The target is an IS66 Orf2 like protein from Succinivibrio, or possibly one domain of it: MKIDFSQGRITLVIVPFDLRFGYYRLAQISAELLHIDINKGQDYVVFISKKRSIAKIIYSDSKGNLLITRKLHQNKFQLLLARANGPAAEPLTVKELESYLDGEPLEIKRTSVLKG

The starting binder is a nanobody (VHH) of 122 residues: QVQLVESGGGLVQAGGSLRLSCAASGRTSSITLMAWFRRAPGKEREFVAAILVSRGREYYTDSVKGRFTISRDHAKNTVSLQMNSLRPEDTAVYYCAAIESSRLTRRFSQSWGQGTRVTVSA

Co-folded model of the target and the binder:
């Protein structure tokens, strides 16, 4: 199995949650918070833990439901709440998601030309 | 589009209690979540507590579980944070936040209040 993030829209939820939840509960939060029906297979939804050391990604493909857990060894995922009065969730490109999952900031002015 | 006003901050001794309140006004019909965050001197804002509007589910950071209670007035777009057994490390500016979501436009936005200061003396 390969995970291909280009197969769906990518939405990063800015508010951290208690990520002891599994797929089903996170799918419910996606529906209640964002009005996203994960079961349509069109969306990756990304949550971060309150300690910002764990990201969980939910997606439903034609064969089943995915819960992807990414735990950083040392760094913390960026908390995007530094933006005043802006998006509550960010649409991300695949490259932006991959950089974010490596613990890199999402700000354009901090973009590295060689991180891929 | 949504305006948030916090109140209830102040100075309190360790072990004491405070109740924060946040009133939402303006175009509030799309609010799906209300939350409290805090920023201690020299630190980044951190999540404290949230409540989902649809079912009233509550979420807390570990350090405040059992001591803080978030609640929402169902007749108003007002959220409160009851803070008991306060500790010096709870000293921070507390910010109210609201998330709006629109099914029709698939737009998600956040609004923030200006904050209310809580100081817990040893």
């Amino acid at each position: 199995m390969k995970i291909d993030f280009s197969q769906g829209r990518i939405t990063l939820v800015i508010v951290p949650f208690d990520l002891r939840f599994g797929y089903y509960r996170l799918a419910q939060i996606s529906a209640e918070l964002l009005h996203i029906d994960i079961n349509k297979g069109q969306d990756y939804v990304v949550f971060i833990s309150k300690k910002r050391s764990i990201a969980k990604i939910i997606y439903s493909d034609s064969k089943g439901n995915l819960l992807i857990t990414r735990k950083l060894h040392q760094n913390k995922f960026q908390l995007l709440l530094a933006r005043a009065n802006g998006p509550a969730a960010e649409p991300l490109t695949v490259k932006e998601l991959e950089s974010y999952l490596d613990g890199e900031p999402l700000e354009i002015k901090r973009t590295s030309v060689l991180k891929g | 589009q949504v305006q948030l006003v916090e109140s209830g901050g102040g100075l309190v001794q360790a072990g004491g209690s405070l109740r924060l309140s946040c009133a939402a006004s303006g175009r509030t019909s799309s609010i799906t979540l209300m939350a409290w965050f805090r920023r201690a001197p020299g630190k980044e804002r951190e999540f404290v507590a949230a409540i989902l509007v649809s079912r009233g589910r509550e979420y807390y950071t570990d350090s405040v579980k059992g001591r803080f209670t978030i609640s929402r007035d169902h007749a108003k777009n007002t959220v409160s944070l009851q803070m008991n057994s306060l500790r010096p490390e709870d000293t921070a500016v507390y910010y109210c936040a609201a998330i709006e979501s629109s099914r029709l436009t698939r737009r998600f936005s956040q609004s923030w209040g200006q904050g209310t200061r809580v100081t817990v003396s040893a």

Numbering runs sequentially along each chain, without an antibody scheme. The site includes a helical stretch of the target around L33 and L34, a loop from G86 to A88, and a charged patch at R9 and D43. The binder's CDR3 reaches all three. CDR1 and CDR2 also meet target L33, while the framework covers target V15, P16 and L81.

Nothing here is measured: the structures are predicted, and each effect on binding is a computed judgment of the modelled interface.

## Step 1: position 108

What does F108->L, in the binder's CDR3, do to the starting design?

Predicted binding is reduced, and the swap is dropped. F108 lies against target L34, I36 and A89 and forms a backbone hydrogen bond with A88. The leucine variant cannot be placed reliably, perhaps because a smaller side chain underfills this hydrophobic patch.

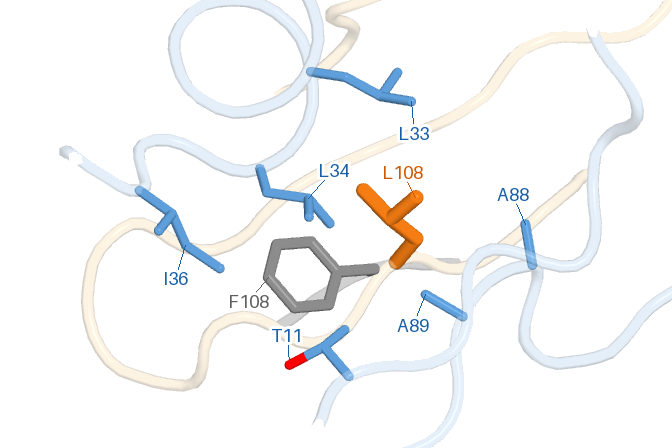
F108->L near target L34, I36 and A89, with the old side chain gray, the new one orange and target residues blue. Each close-up shows one of several predicted models, with close polar atoms joined by dashes; the description keeps to bonds found in a majority of the models.

## Step 2: position 103

Does removing a CDR3 charge with R103->N matter?

Predicted binding is essentially unchanged, so R103 stays. Both side chains rest against target H35, suggesting that this contact needs no positive charge.

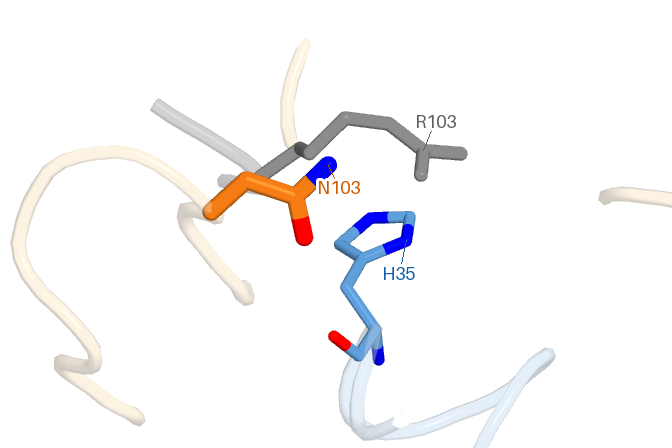
R103->N beside target H35.

## Step 3: position 32

How does T32->Y fare in CDR1?

It ranks far lower and is discarded. T32 touches target L33 and hydrogen bonds to its backbone. With tyrosine, no dependable binding arrangement emerges; the large ring may not fit where the short threonine approaches the helix.

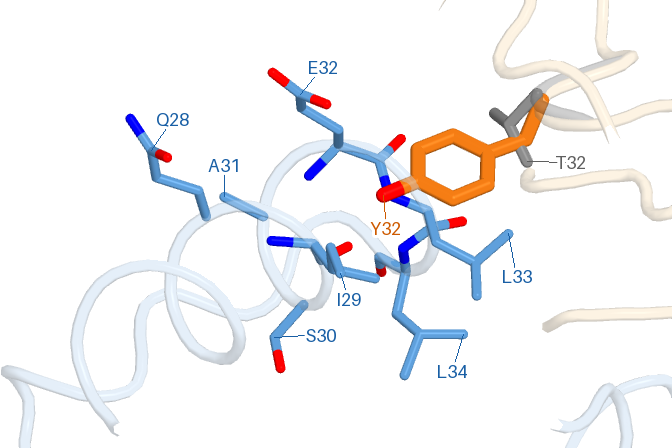
T32->Y laid onto the earlier design's pose, near target E32, L33 and L34.

## Step 4: positions 101 and 108

What follows from S101->V + F108->Y in CDR3?

Predicted binding is improved, making this the best design so far. V101 gives up serine's hydrogen bond to the backbone of target L33, but keeps contact with L34 and adds H35. Y108 retains the backbone pairing with target A88 and hydrogen bonds to the backbone of L34, though it loses I36. Elsewhere, binder R55 loses its salt bridge to target E32.

Valine adds nonpolar surface, and tyrosine adds a hydroxyl while preserving the ring. Either could help, and both are carried forward.

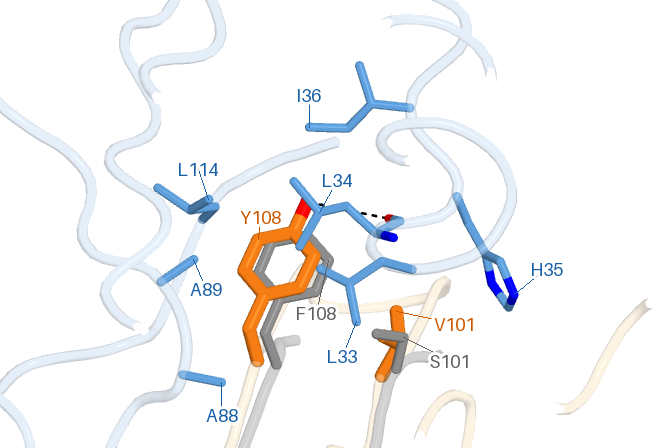
S101->V + F108->Y among target L33, L34, H35, A88 and A89.

## Step 5: position 99

What is the effect of a larger hydrophobic residue in CDR3, I99->F?

The design ranks about the same, and I99 remains. Isoleucine contacts target V15, L33 and A88, while phenylalanine keeps V15 and A88. This nonpolar spot appears to accept either shape.

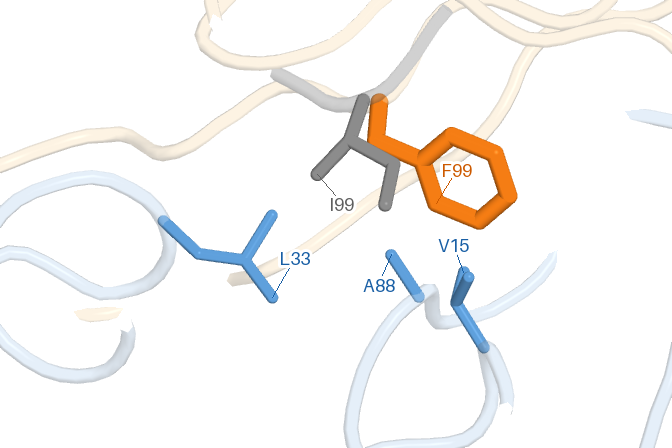
I99->F with target V15, L33 and A88.

## Step 6: positions 108 and 109

Where does Y108->F + S109->Y rank?

Far lower than the best design so far, so neither swap is kept. Beforehand, Y108 hydrogen bonds to the backbone of target L34, and S109 only grazes the target's G86 to A88 loop. The variant's placement is uncertain. The lost hydroxyl, the added bulk or both could be responsible.

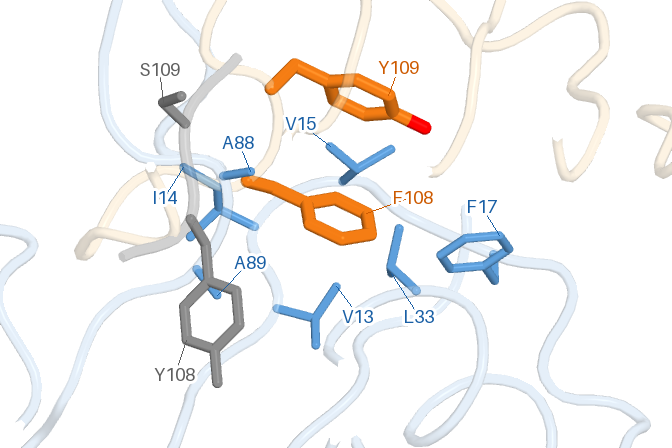
Y108->F + S109->Y laid onto the earlier design's pose, near target V15, L33, A88 and A89.

## Step 7: positions 32 and 33

How does CDR1 respond to T32->M + L33->Y?

The pair is predicted to impair binding severely and is dropped. Binder T32 hydrogen bonds to the backbone of target L33, while binder L33 sits against target F17 and L33. The variant has no trustworthy pose. Methionine lacks threonine's hydroxyl and both replacements are larger, but their effects cannot be separated.

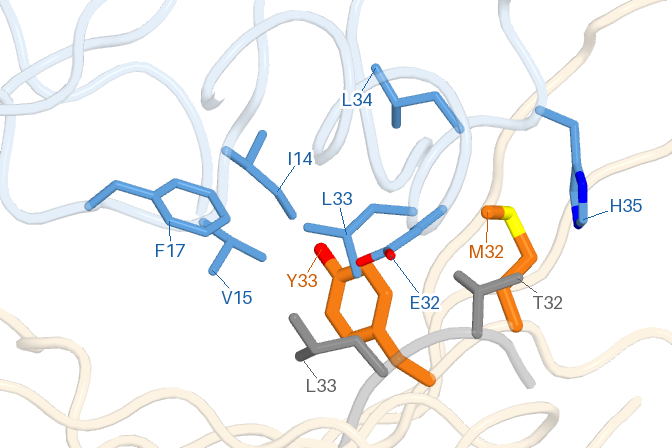
T32->M + L33->Y near target F17, L33 and H35.

## Step 8: position 110

What happens when Q110->D puts an acid in CDR3?

Predicted binding is reduced, and Q110 stays. Glutamine lies along target G86 and P87, hydrogen bonding to their backbone. The aspartate variant is not placed with confidence; a short, charged side chain may be costly to shield from water against this loop.

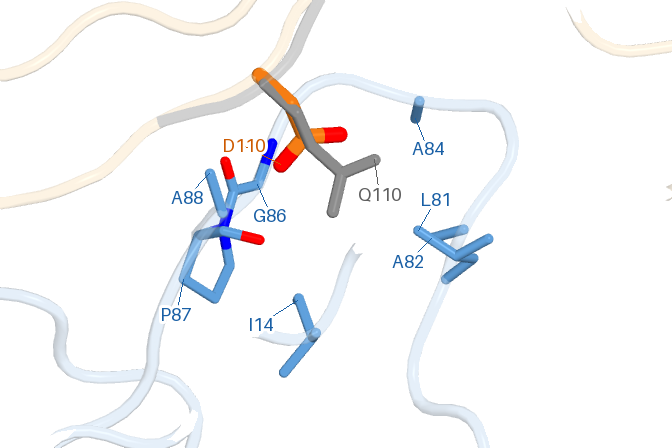
Q110->D laid onto the earlier design's pose, near target G86, P87 and A88.

## Step 9: position 110

What happens with a nonpolar residue there, Q110->L?

The design ranks far higher and becomes the best design so far. L110 keeps the backbone hydrogen bond with target G86 and settles against A88, giving up glutamine's bond to P87. Binder W112 also gains contact with target L81. Hydrophobic packing seems to be worth more here than a side-chain hydrogen bond.

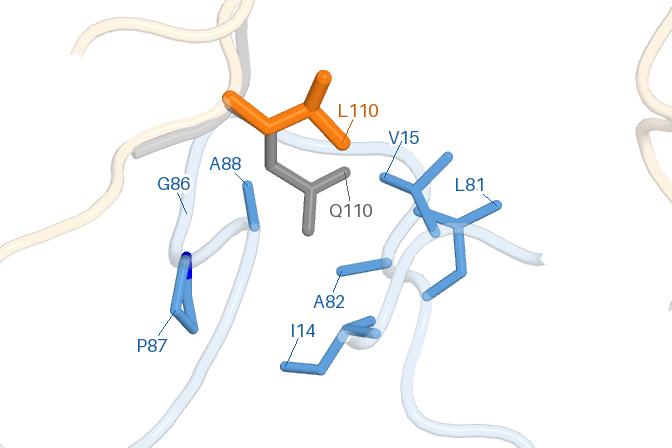
Q110->L among target L81, G86, P87 and A88.

## Step 10: positions 33 and 59

What does L33->T + Y59->W do across CDR1 and CDR2?

Predicted binding is greatly reduced, and both swaps are discarded. Binder L33 touches target F17 and L33, whereas threonine only brushes the latter. W59 reaches target F17 but loses tyrosine's contacts with F21 and I29. Poorer hydrophobic packing at either position could explain the drop.

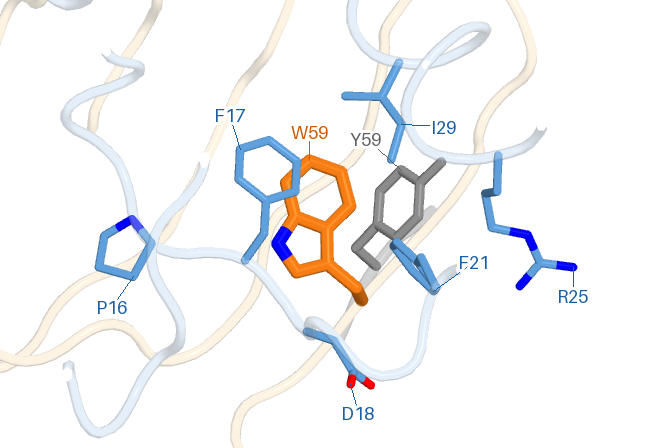
Y59->W near target F17, F21 and I29.

## Step 11: positions 99 and 109

How does I99->F + S109->T compare with the best design so far?

It ranks about level and is not adopted. F99 adds target L34 to isoleucine's contacts with V15, L33 and A88, while T109, like serine, hardly meets the target. The added contact brings no evident advantage.

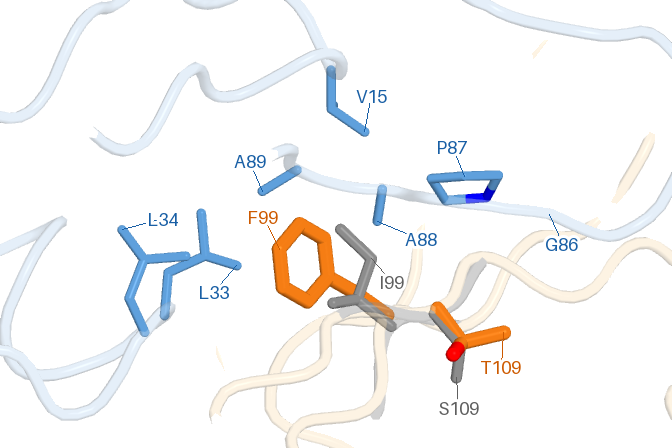
I99->F + S109->T with target V15, L33, L34, G86 and A88.

## Step 12: position 106

What comes of reversing a CDR3 charge with R106->E?

Predicted binding is sharply reduced, so R106 stays. Although arginine sits near the like-charged target R9, it hydrogen bonds to T11 and forms a salt bridge with D43. Glutamate trades these for a salt bridge with target R9, apparently a poor exchange.

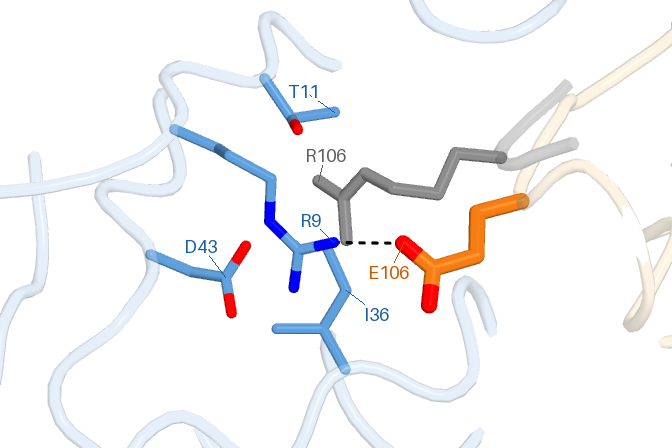
R106->E among target R9, T11 and D43.

## Step 13: position 109

What does S109->T do on its own?

It leaves predicted binding about unchanged, and S109 remains. Both residues merely skim target G86 and A88, so the extra methyl group probably has little to engage.

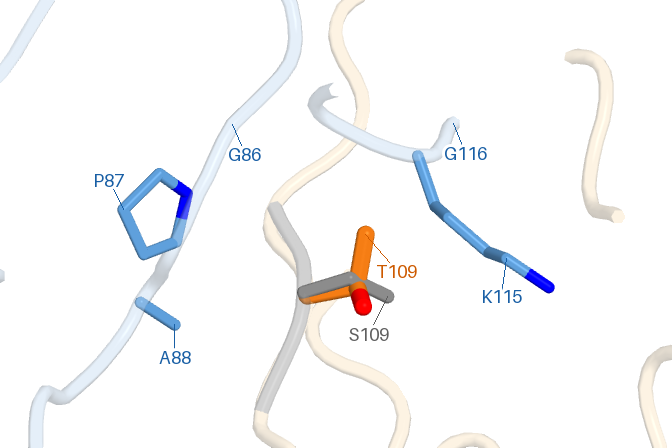
S109->T beside target G86, P87 and A88.

## Step 14: positions 108 and 110

How does Y108->F + L110->N turn out?

This pair ranks far lower and is dropped. F108 still touches target L34 and A89 but loses the backbone pairing with A88. N110 hydrogen bonds to the backbone of target A88, while the backbone bond to G86 disappears. The whole binder shifts, and its CDR2 loses packing with target I29 and E32. Disturbed pairing along the loop is a plausible cause, though neither swap is isolated.

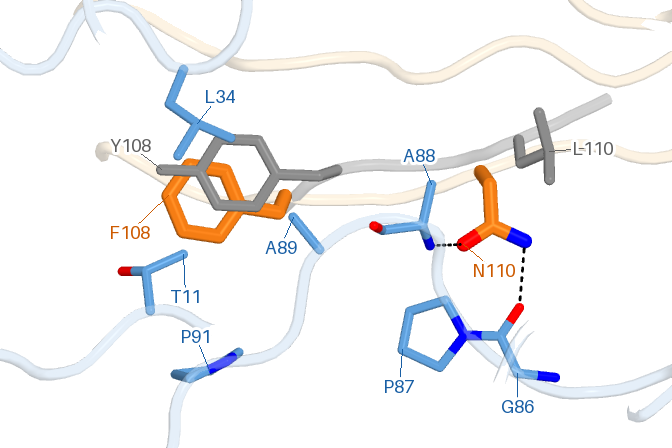
Y108->F + L110->N near target L34, G86, A88 and A89.

## Step 15: position 106

What does an uncharged aromatic residue, R106->Y, bring?

It is predicted to impair binding greatly, and R106 is retained. Tyrosine leans on target R9 without charge repulsion but loses the bonds to T11 and D43. Glutamate loses them too, which suggests that these bonds are what makes arginine valuable.

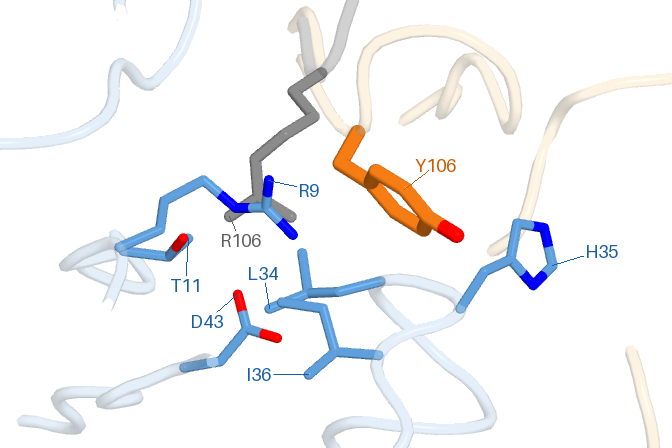
R106->Y among target R9, T11 and D43.

## Step 16: position 103

Does shortening a side chain with R103->S change the ranking?

The ranking holds about steady, and the swap is not kept. Serine hydrogen bonds to target H35 where arginine rests against it. Together with the asparagine result, this points to a tolerant position.

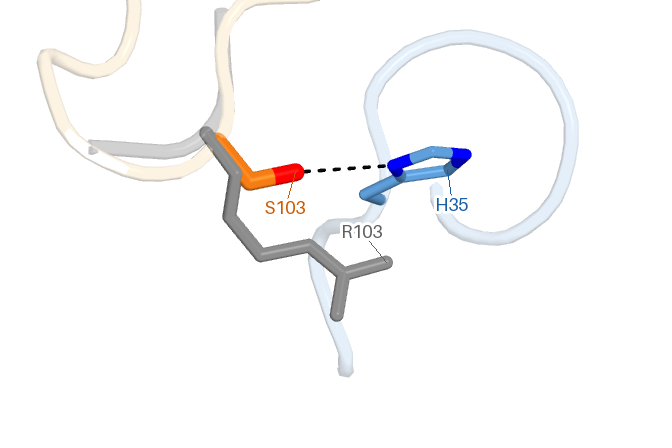
R103->S beside target H35.

## Step 17: position 110

How does a polar ring, L110->H, compare?

Predicted binding is much reduced, so L110 stays. Histidine keeps the backbone pairing with target G86, adds hydrogen bonds to the G86 and P87 backbone, and reaches I14. Meanwhile, binder T32 loses target H35 and binder R45 loses target R83. The richer local contacts do not explain the drop; burying a polar ring may cost more than its bonds repay.

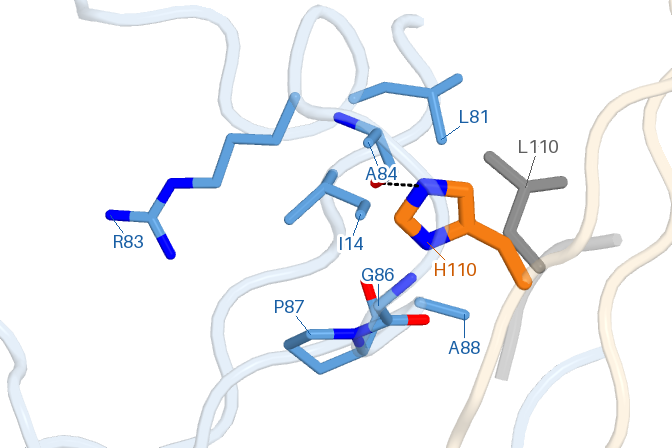
L110->H among target I14, G86, P87 and A88.

## Step 18: positions 99 and 102

What is the result of I99->F + S102->D?

Predicted binding is roughly unchanged, and neither swap is carried forward. F99 again adds contact with target L34, while neither serine nor aspartate at binder position 102 touches the target consistently.

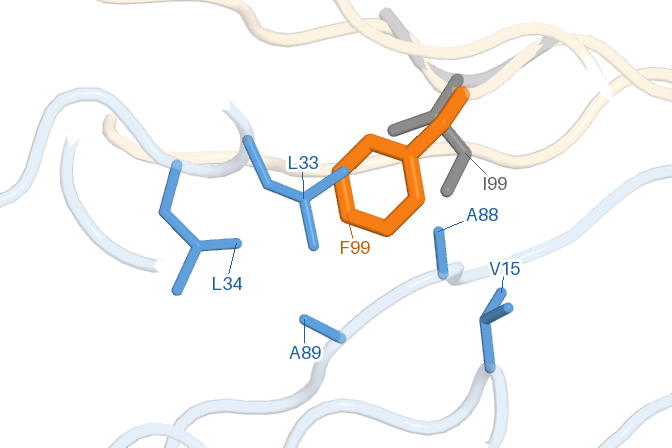
I99->F with target V15, L33, L34 and A88.

## Step 19: position 109

What does a long, charged side chain, S109->R, do?

It ranks about the same, leaving S109 in place. Arginine only brushes target N85, G86 and A88, staying as marginal to the interface as serine.

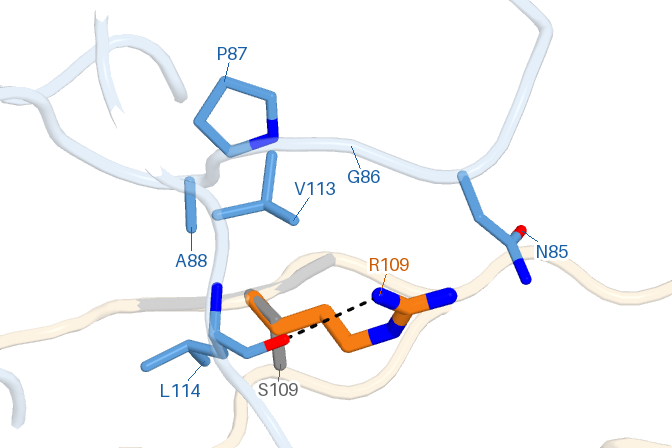
S109->R near target N85, G86 and A88.

## The overall best design

The design from step 9, carrying S101->V + F108->Y + Q110->L, ranks far higher than the start and has a confidently predicted interface: QVQLVESGGGLVQAGGSLRLSCAASGRTSSITLMAWFRRAPGKEREFVAAILVSRGREYYTDSVKGRFTISRDHAKNTVSLQMNSLRPEDTAVYYCAAIEVSRLTRRYSLSWGQGTRVTVSA

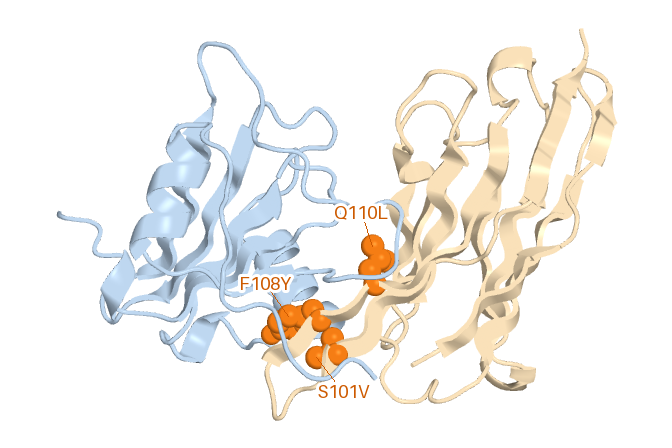
The whole final complex, with the target pale blue, the binder pale orange and the side chains changed by S101->V + F108->Y + Q110->L as orange spheres.

## What this target wants

The predictions favor a CDR3 that pairs its backbone with target G86 and A88 and covers the nearby nonpolar surface. The clearest preference is leucine at binder position 110, over the polar or charged residues tried. Position 108 appears to want an aromatic ring, with Y108 and V101 favored as a pair. Position 106 favors arginine, which reaches target T11 and D43 despite the neighboring R9.

Against the target's helical stretch, the predictions support keeping the binder's small, hydrogen-bonding T32 and the packing of its L33 and Y59, although those last two are changed only in paired swaps. Binder position 99 accepts isoleucine or phenylalanine, and the swaps tried at 102, 103 and 109 offer no gain.

The predictions argue against bulk at binder position 32, leucine at 108 and possibly tyrosine at 109. They also disfavor giving up R106 to relieve a like-charge contact, or trading the nonpolar L110 for extra hydrogen bonds.